# A nanobody against the FAD-binding domain of VuuB

The target was the FAD-binding FR-type domain of VuuB, the ferric vulnibactin reductase of *Vibrio vulnificus*: VYPMLLDFVRKETISKNLLRVTLTGEDLIGFPEDQNGSHIKVFFPNQASGILQLPVREGDNVIWPEHKPVPRAYSVRQYRAAVNELDIDFVTHGEETPGGGWALKADIGSQIGLIGPAGPDPLI

The starting binder was a nanobody (VHH) of 116 residues: QLQLVESGGGLVQAGGSMRLSCAASGTNPVFIMGWHRQAPGKQRELVAKILRKYTLYDDSVKGRFTISRDNTKNTVYLQMNSLKVEDTAVYYCAARLSRRDPRNYWGQGTQVTVSS

The site combined target strand residues, including Leu5, Asp7, Val9, Thr24, Glu85 and Gln111, with the helical Glu26 and Asp27 and a loop running from Asp107 to Gly109. It was an acidic surface interrupted by aliphatic side chains. In the starting design, the binder's Ile32 in CDR1 and Lys49, Leu51 and Leu56 in CDR2 gathered around target Ile108, while arginines in CDR3 reached the region around target Leu5.

Residues are numbered sequentially along each chain, not by an antibody scheme. The structures and binding effects described here, however plausible, were all computed rather than measured.

## L56E

The predicted consequence of L56E was stronger binding than in the starting design. Leu56 in CDR2 had rested against target Asp107 and Ile108. Glutamate kept those contacts and added a hydrogen bond to the backbone of Ile108. It also brought a negative charge close to Asp107, normally a liability, so the new bond may have outweighed the repulsion. The edit was carried forward.

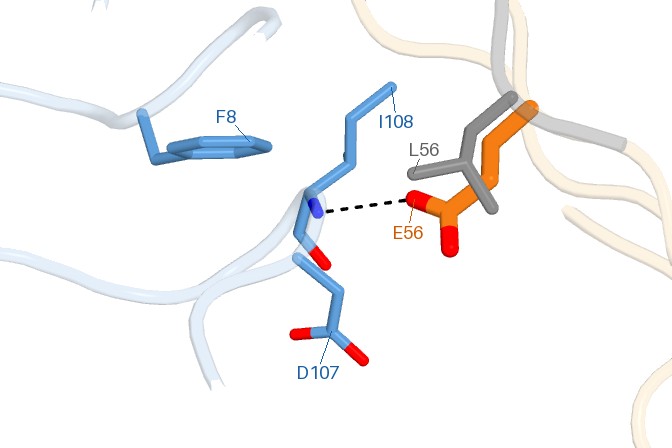
L56E beside target Phe8, Asp107 and Ile108, with the old side chain in gray, the new one in orange and the target residues in blue. Here and below, any dashes link polar atoms that lie close in one sampled model; a bond that most other predictions lack is treated as absent in the text.

## K49L

The modelled affinity of the K49L variant, set against the best design so far, came out far behind. Lys49 in CDR2 had formed a salt bridge with target Asp107, donated a hydrogen bond to the backbone of Ile108 and lain against that residue. With leucine, the binder could not be placed reliably on the target. Leucine can imitate the hydrocarbon stem of lysine but not its charged tip, which was probably the important loss. Lys49 was retained.

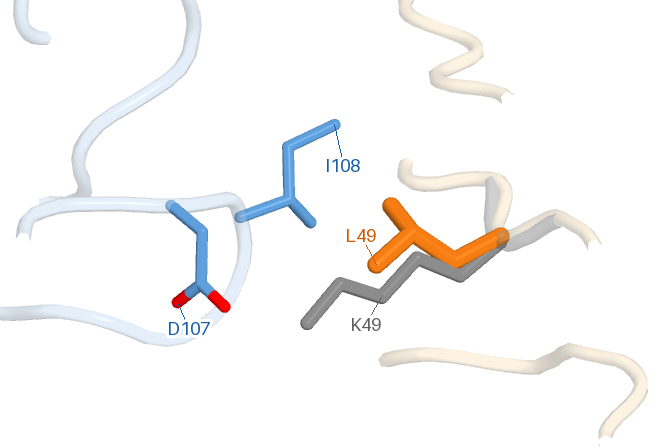
K49L near target Asp107 and Ile108, with the variant superimposed on the earlier design's pose.

## L51W/E56M

The affinity predicted for L51W/E56M trailed that of the best design so far by a wide margin. Both CDR2 positions had touched target Ile108, and Glu56 had also bonded to its backbone. The variant had no well-defined binding mode. Tryptophan may have crowded the space that Leu51 filled, and methionine is a poor hydrogen-bond partner, but the two effects could not be separated. Neither edit was kept.

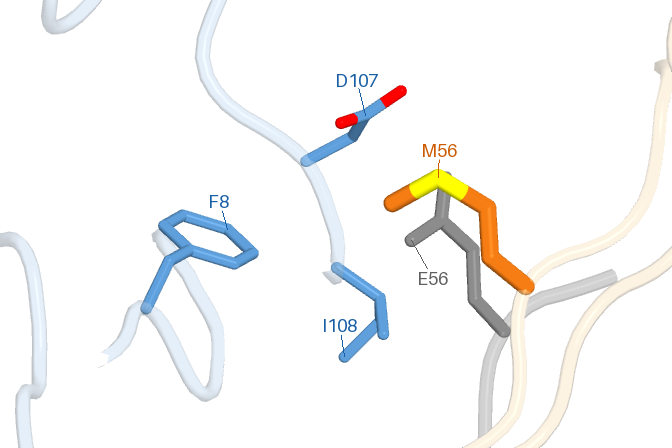
The E56M edit beside target Phe8, Asp107 and Ile108.

## E56W

E56W greatly weakened predicted binding. Where the binder's glutamate had fitted against target Asp107 and Ile108, tryptophan gave no dependable model of the complex. A large, rigid indole probably suited this edge of the target loop poorly and could not reproduce the glutamate's bond to the backbone. Glu56 stayed.

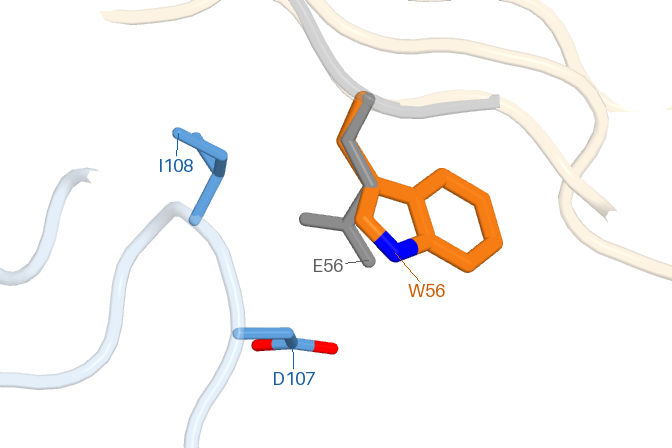
E56W beside target Asp107 and Ile108.

## S98D

Set against the best design so far, the S98D variant came out ahead in computed affinity. Neither serine nor aspartate at this CDR3 position made a persistent contact with the target, so the contacts did not explain the gain. An effect on the shape of the arginine-rich binder loop was one possibility. S98D was carried forward alongside L56E.

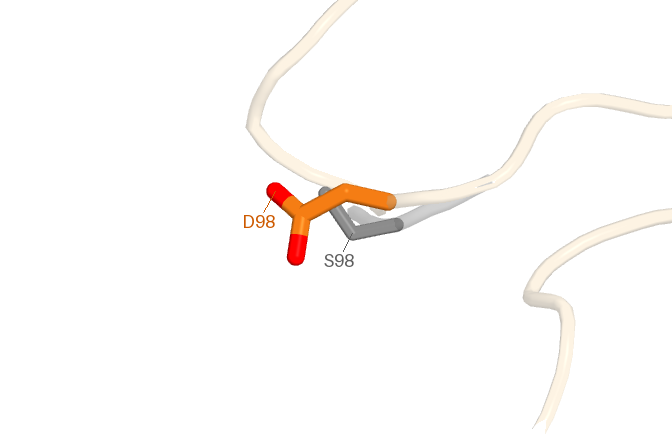
S98D, with no target residue near enough to be drawn.

## R100Y

The expected affinity with R100Y fell far short of that of the best design so far. Arg100 in CDR3 had lain against target Leu5 and formed a salt bridge with Asp27, a pairing well suited to a long side chain with a cationic end. The tyrosine variant had no convincing placement. Its ring could in principle cover a leucine, but it offered the aspartate no opposite charge, a likely reason for the decline. The edit was dropped.

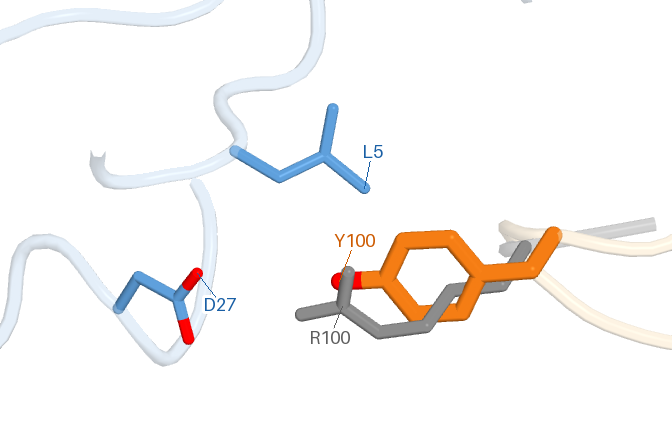
R100Y near target Leu5 and Asp27, overlaid on the earlier design's pose.

## R96K/R99Y

The computed consequence of R96K/R99Y was much weaker binding. In CDR3, Arg96 had hydrogen-bonded to target Gln111 and the backbone of Gly109. The binder's Arg99 had lain along target Leu5, bonded to its backbone and paired with Asp7, while its own backbone bonded to Gln111.

The variant's position on the target was uncertain. Lysine keeps the charge of arginine without its broad hydrogen-bonding head, and tyrosine has neither, so either edit could have disrupted this network. Both arginines were retained.

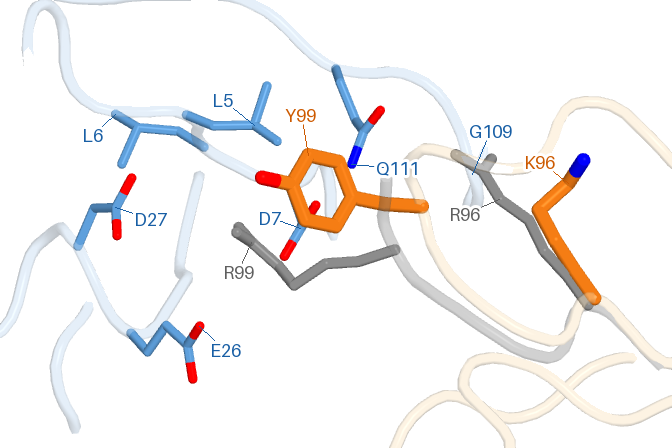
R96K/R99Y on the earlier design's pose, with target Leu5, Leu6, Asp7, Glu26, Asp27, Gly109 and Gln111.

## T55N

The predicted affinity of the T55N variant came out far behind the best design so far. Thr55 in CDR2 had only grazed target Ile108, yet with asparagine no reliable complex emerged. So slight a contact did not account for so large an effect. Asparagine has different backbone preferences and may have disturbed the neighbouring binder residues Tyr54 and Glu56. The edit was not kept.

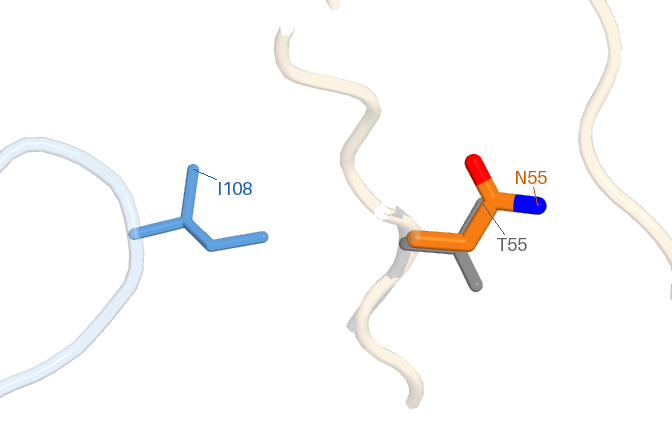
T55N near target Ile108, superimposed on the earlier design's pose.

## K49L in the L56E/S98D background

The modelled affinity conferred by K49L, now with Asp98 present, trailed far behind that of the best design so far. The edit again removed the amine that engaged target Asp107 and the Ile108 backbone, and again left the binding mode unresolved. The change in CDR3 apparently did not relieve the need for these polar contacts, and lysine stayed.

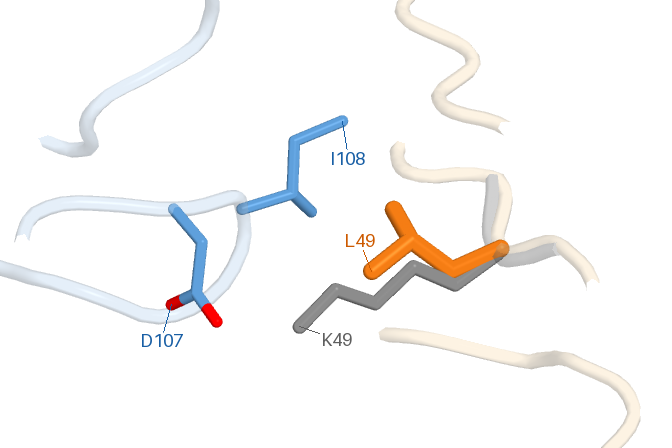
K49L in this background, overlaid on the earlier design's pose beside target Asp107 and Ile108.

## E56Y

E56Y led to a steep fall in predicted binding. The binder's Tyr56 merely brushed target Asp107 and Ile108, giving up both the close fit of glutamate and its hydrogen bond to the Ile108 backbone. Removing the like charge beside Asp107 did not make up for this. Together with E56W, the result suggested that aromatic bulk fitted poorly here. Glu56 was retained.

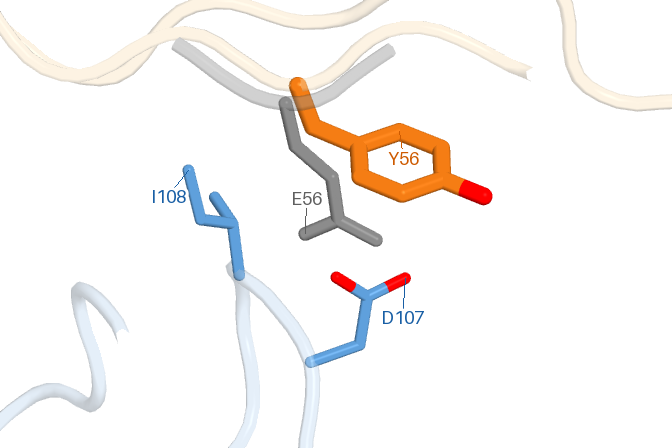
E56Y beside target Asp107 and Ile108.

## R100L

Compared with the best design so far, the R100L variant came out much lower in computed affinity. Leucine might have matched target Leu5, but it could not replace the arginine's salt bridge to Asp27, and no trustworthy placement was found. With an aromatic and an aliphatic replacement faring alike, nonpolar contact alone seemed insufficient at binder position 100. Arginine stayed.

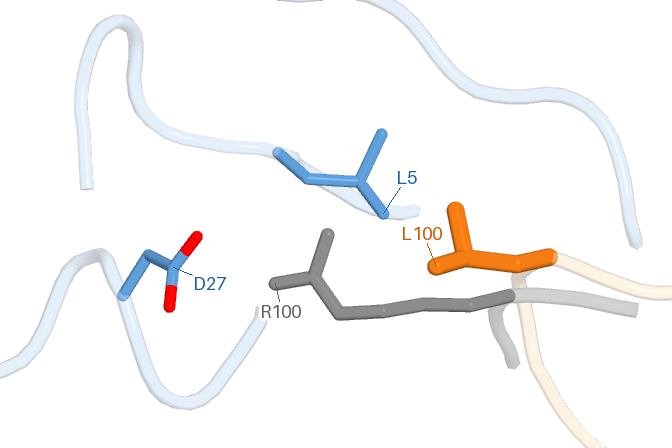
R100L near target Leu5 and Asp27, shown on the earlier design's pose.

## Y54P

The affinity expected from Y54P lay far below that of the best design so far. Tyr54 in CDR2 had leaned on target Val9 and hydrogen-bonded to Glu85, serving a nonpolar and an acidic neighbour at once. The proline variant could not be positioned with confidence. Proline lacks both the aromatic ring and the hydroxyl, and its constrained backbone may also have distorted the loop. The edit was discarded.

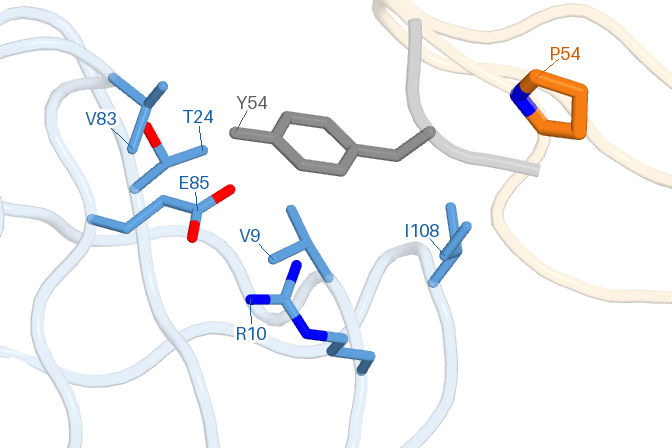
Y54P on the earlier design's pose, with target Val9, Arg10, Thr24, Val83, Glu85 and Ile108.

## I32L/R52G

The modelled consequence of I32L/R52G was greatly weakened binding. Ile32 in CDR1 had pressed against target Ile108, and Arg52 in CDR2 had hydrogen-bonded to target Thr24. The variant gave no clear bound arrangement. The different branching of leucine could have spoiled the fit, or glycine could have loosened CDR2, but neither edit was tested alone. Neither was carried forward.

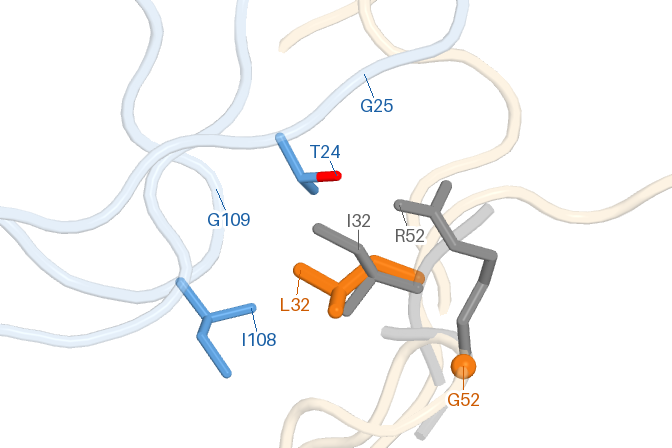
I32L/R52G overlaid on the earlier design's pose, with target Thr24, Gly25, Ile108 and Gly109.

## R99K

The predicted affinity of the R99K variant, set against the best design so far, came out far behind. The binder's Lys99 kept only the main-chain hydrogen bond to target Gln111, which requires no particular side chain. The salt bridge to target Asp7 disappeared, as did the packing and backbone bond at Leu5. Farther away, binder Ile32 lost contact with target Ile108.

Positive charge alone was evidently not enough. The reach and flat guanidinium group of arginine probably allowed it to engage several partners together, and Arg99 was retained.

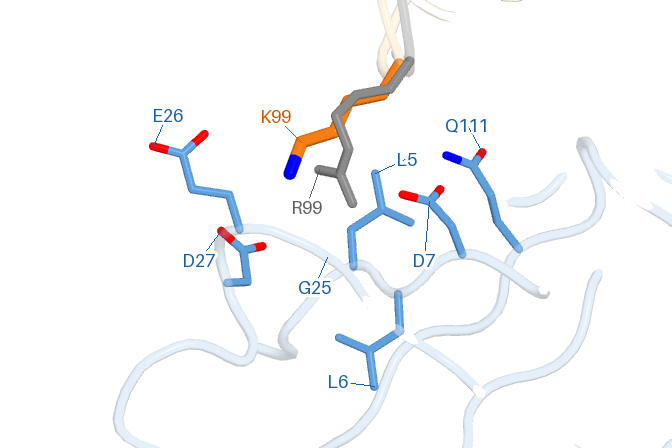
R99K among target Leu5, Leu6, Asp7, Gly25, Glu26, Asp27 and Gln111.

## R52L/T55A

The computed affinity conferred by R52L/T55A exceeded that of the best design so far. In CDR2, Leu52 exchanged the arginine's hydrogen bond to target Thr24 for a glancing contact, while Ala55, like threonine, only skimmed target Ile108. No new interaction explained the gain, and neither edit could be credited alone. The bond to Thr24 appeared dispensable, at least in this combination. Both edits were carried forward.

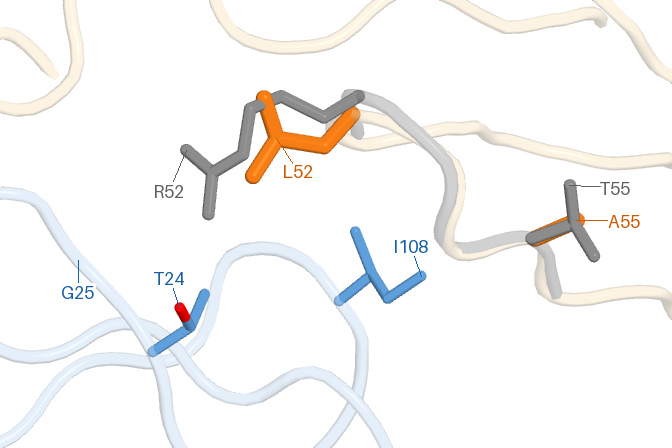
R52L/T55A beside target Thr24, Gly25 and Ile108.

## F31R

F31R sharply weakened predicted binding. Phe31 in CDR1 had rested against target Asp7. Arginine formed a salt bridge with that residue, and binder Leu51 also came into contact with it. However, binder Arg99 lost its own salt bridge to Asp7, and Arg96 lost its hydrogen bonds to target Gly109 and Gln111. The new arginine seemed to compete for an acid that was already paired, at the expense of the CDR3 network. Phe31 stayed.

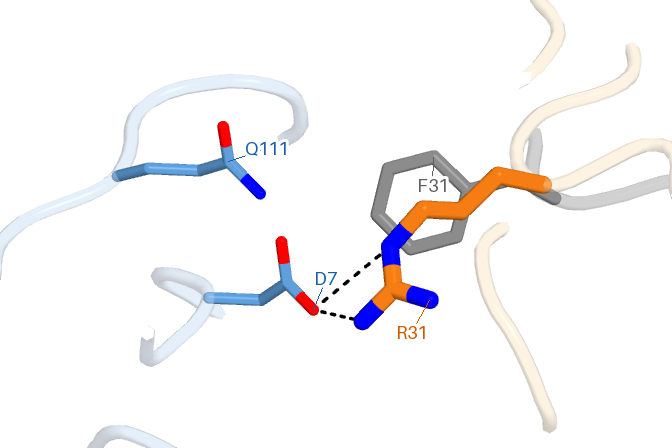
F31R beside target Asp7 and Gln111.

## Y54I

In modelled affinity, the Y54I variant came out far below the best design so far. In that design, binder Tyr54 lay against target Val9 and Glu85 and hydrogen-bonded to the latter. Isoleucine left the complex poorly defined. Because it lacks the backbone constraint of proline, the simplest reading of both variants was that the tyrosine's ring, its hydroxyl or both mattered. The edit was not kept.

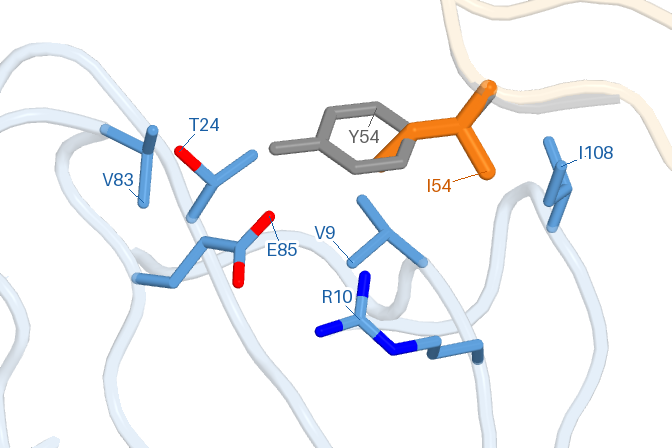
Y54I on the earlier design's pose, with target Val9, Arg10, Thr24, Val83, Glu85 and Ile108.

## R52L/T55A/L56E/S98D

The best design of the series carried R52L/T55A/L56E/S98D. It was predicted to bind far better than the starting design, and its interface was modelled with confidence. Of the edited residues, only Glu56 made substantial contact with the target.

Its sequence was: QLQLVESGGGLVQAGGSMRLSCAASGTNPVFIMGWHRQAPGKQRELVAKILLKYAEYDDSVKGRFTISRDNTKNTVYLQMNSLKVEDTAVYYCAARLDRRDPRNYWGQGTQVTVSS

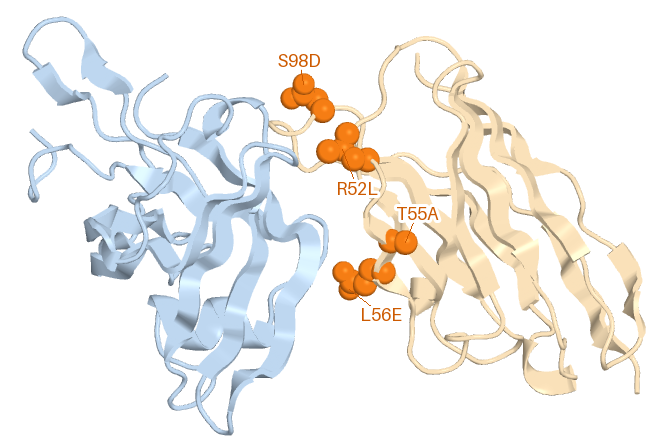
The whole final complex, with the target in pale blue, the binder in pale orange and the side chains that differ from the start as orange spheres.

## What the target wants from a binder

At the target's Asp107–Ile108 loop, the predictions favored aliphatic packing combined with polar bonds. The binder's Ile32 and Leu51 supplied the packing, Lys49 paired with Asp107, and both Lys49 and Glu56 bonded to the Ile108 backbone. Along the strands, they favored Tyr54 against target Val9 and Glu85, and the uncharged Phe31 against target Asp7.

In CDR3 they favored arginine: at position 99 for target Leu5 and Asp7, and at 100 for Leu5 and Asp27. Binder Arg96 engaged target Gly109 and Gln111, although its contribution was never isolated. At the margins, Asp98 and the Leu52/Ala55 pair were preferred for reasons the contacts did not reveal.

The predictions argued against uncharged replacements at binder positions 49 and 100, aromatic bulk at 56, asparagine at 55 and loss of the tyrosine at 54. They also disfavored lysine at 99 and an extra arginine at 31. Even on this acidic surface, positive charge appeared to help only where its shape and position fitted the surrounding bonds.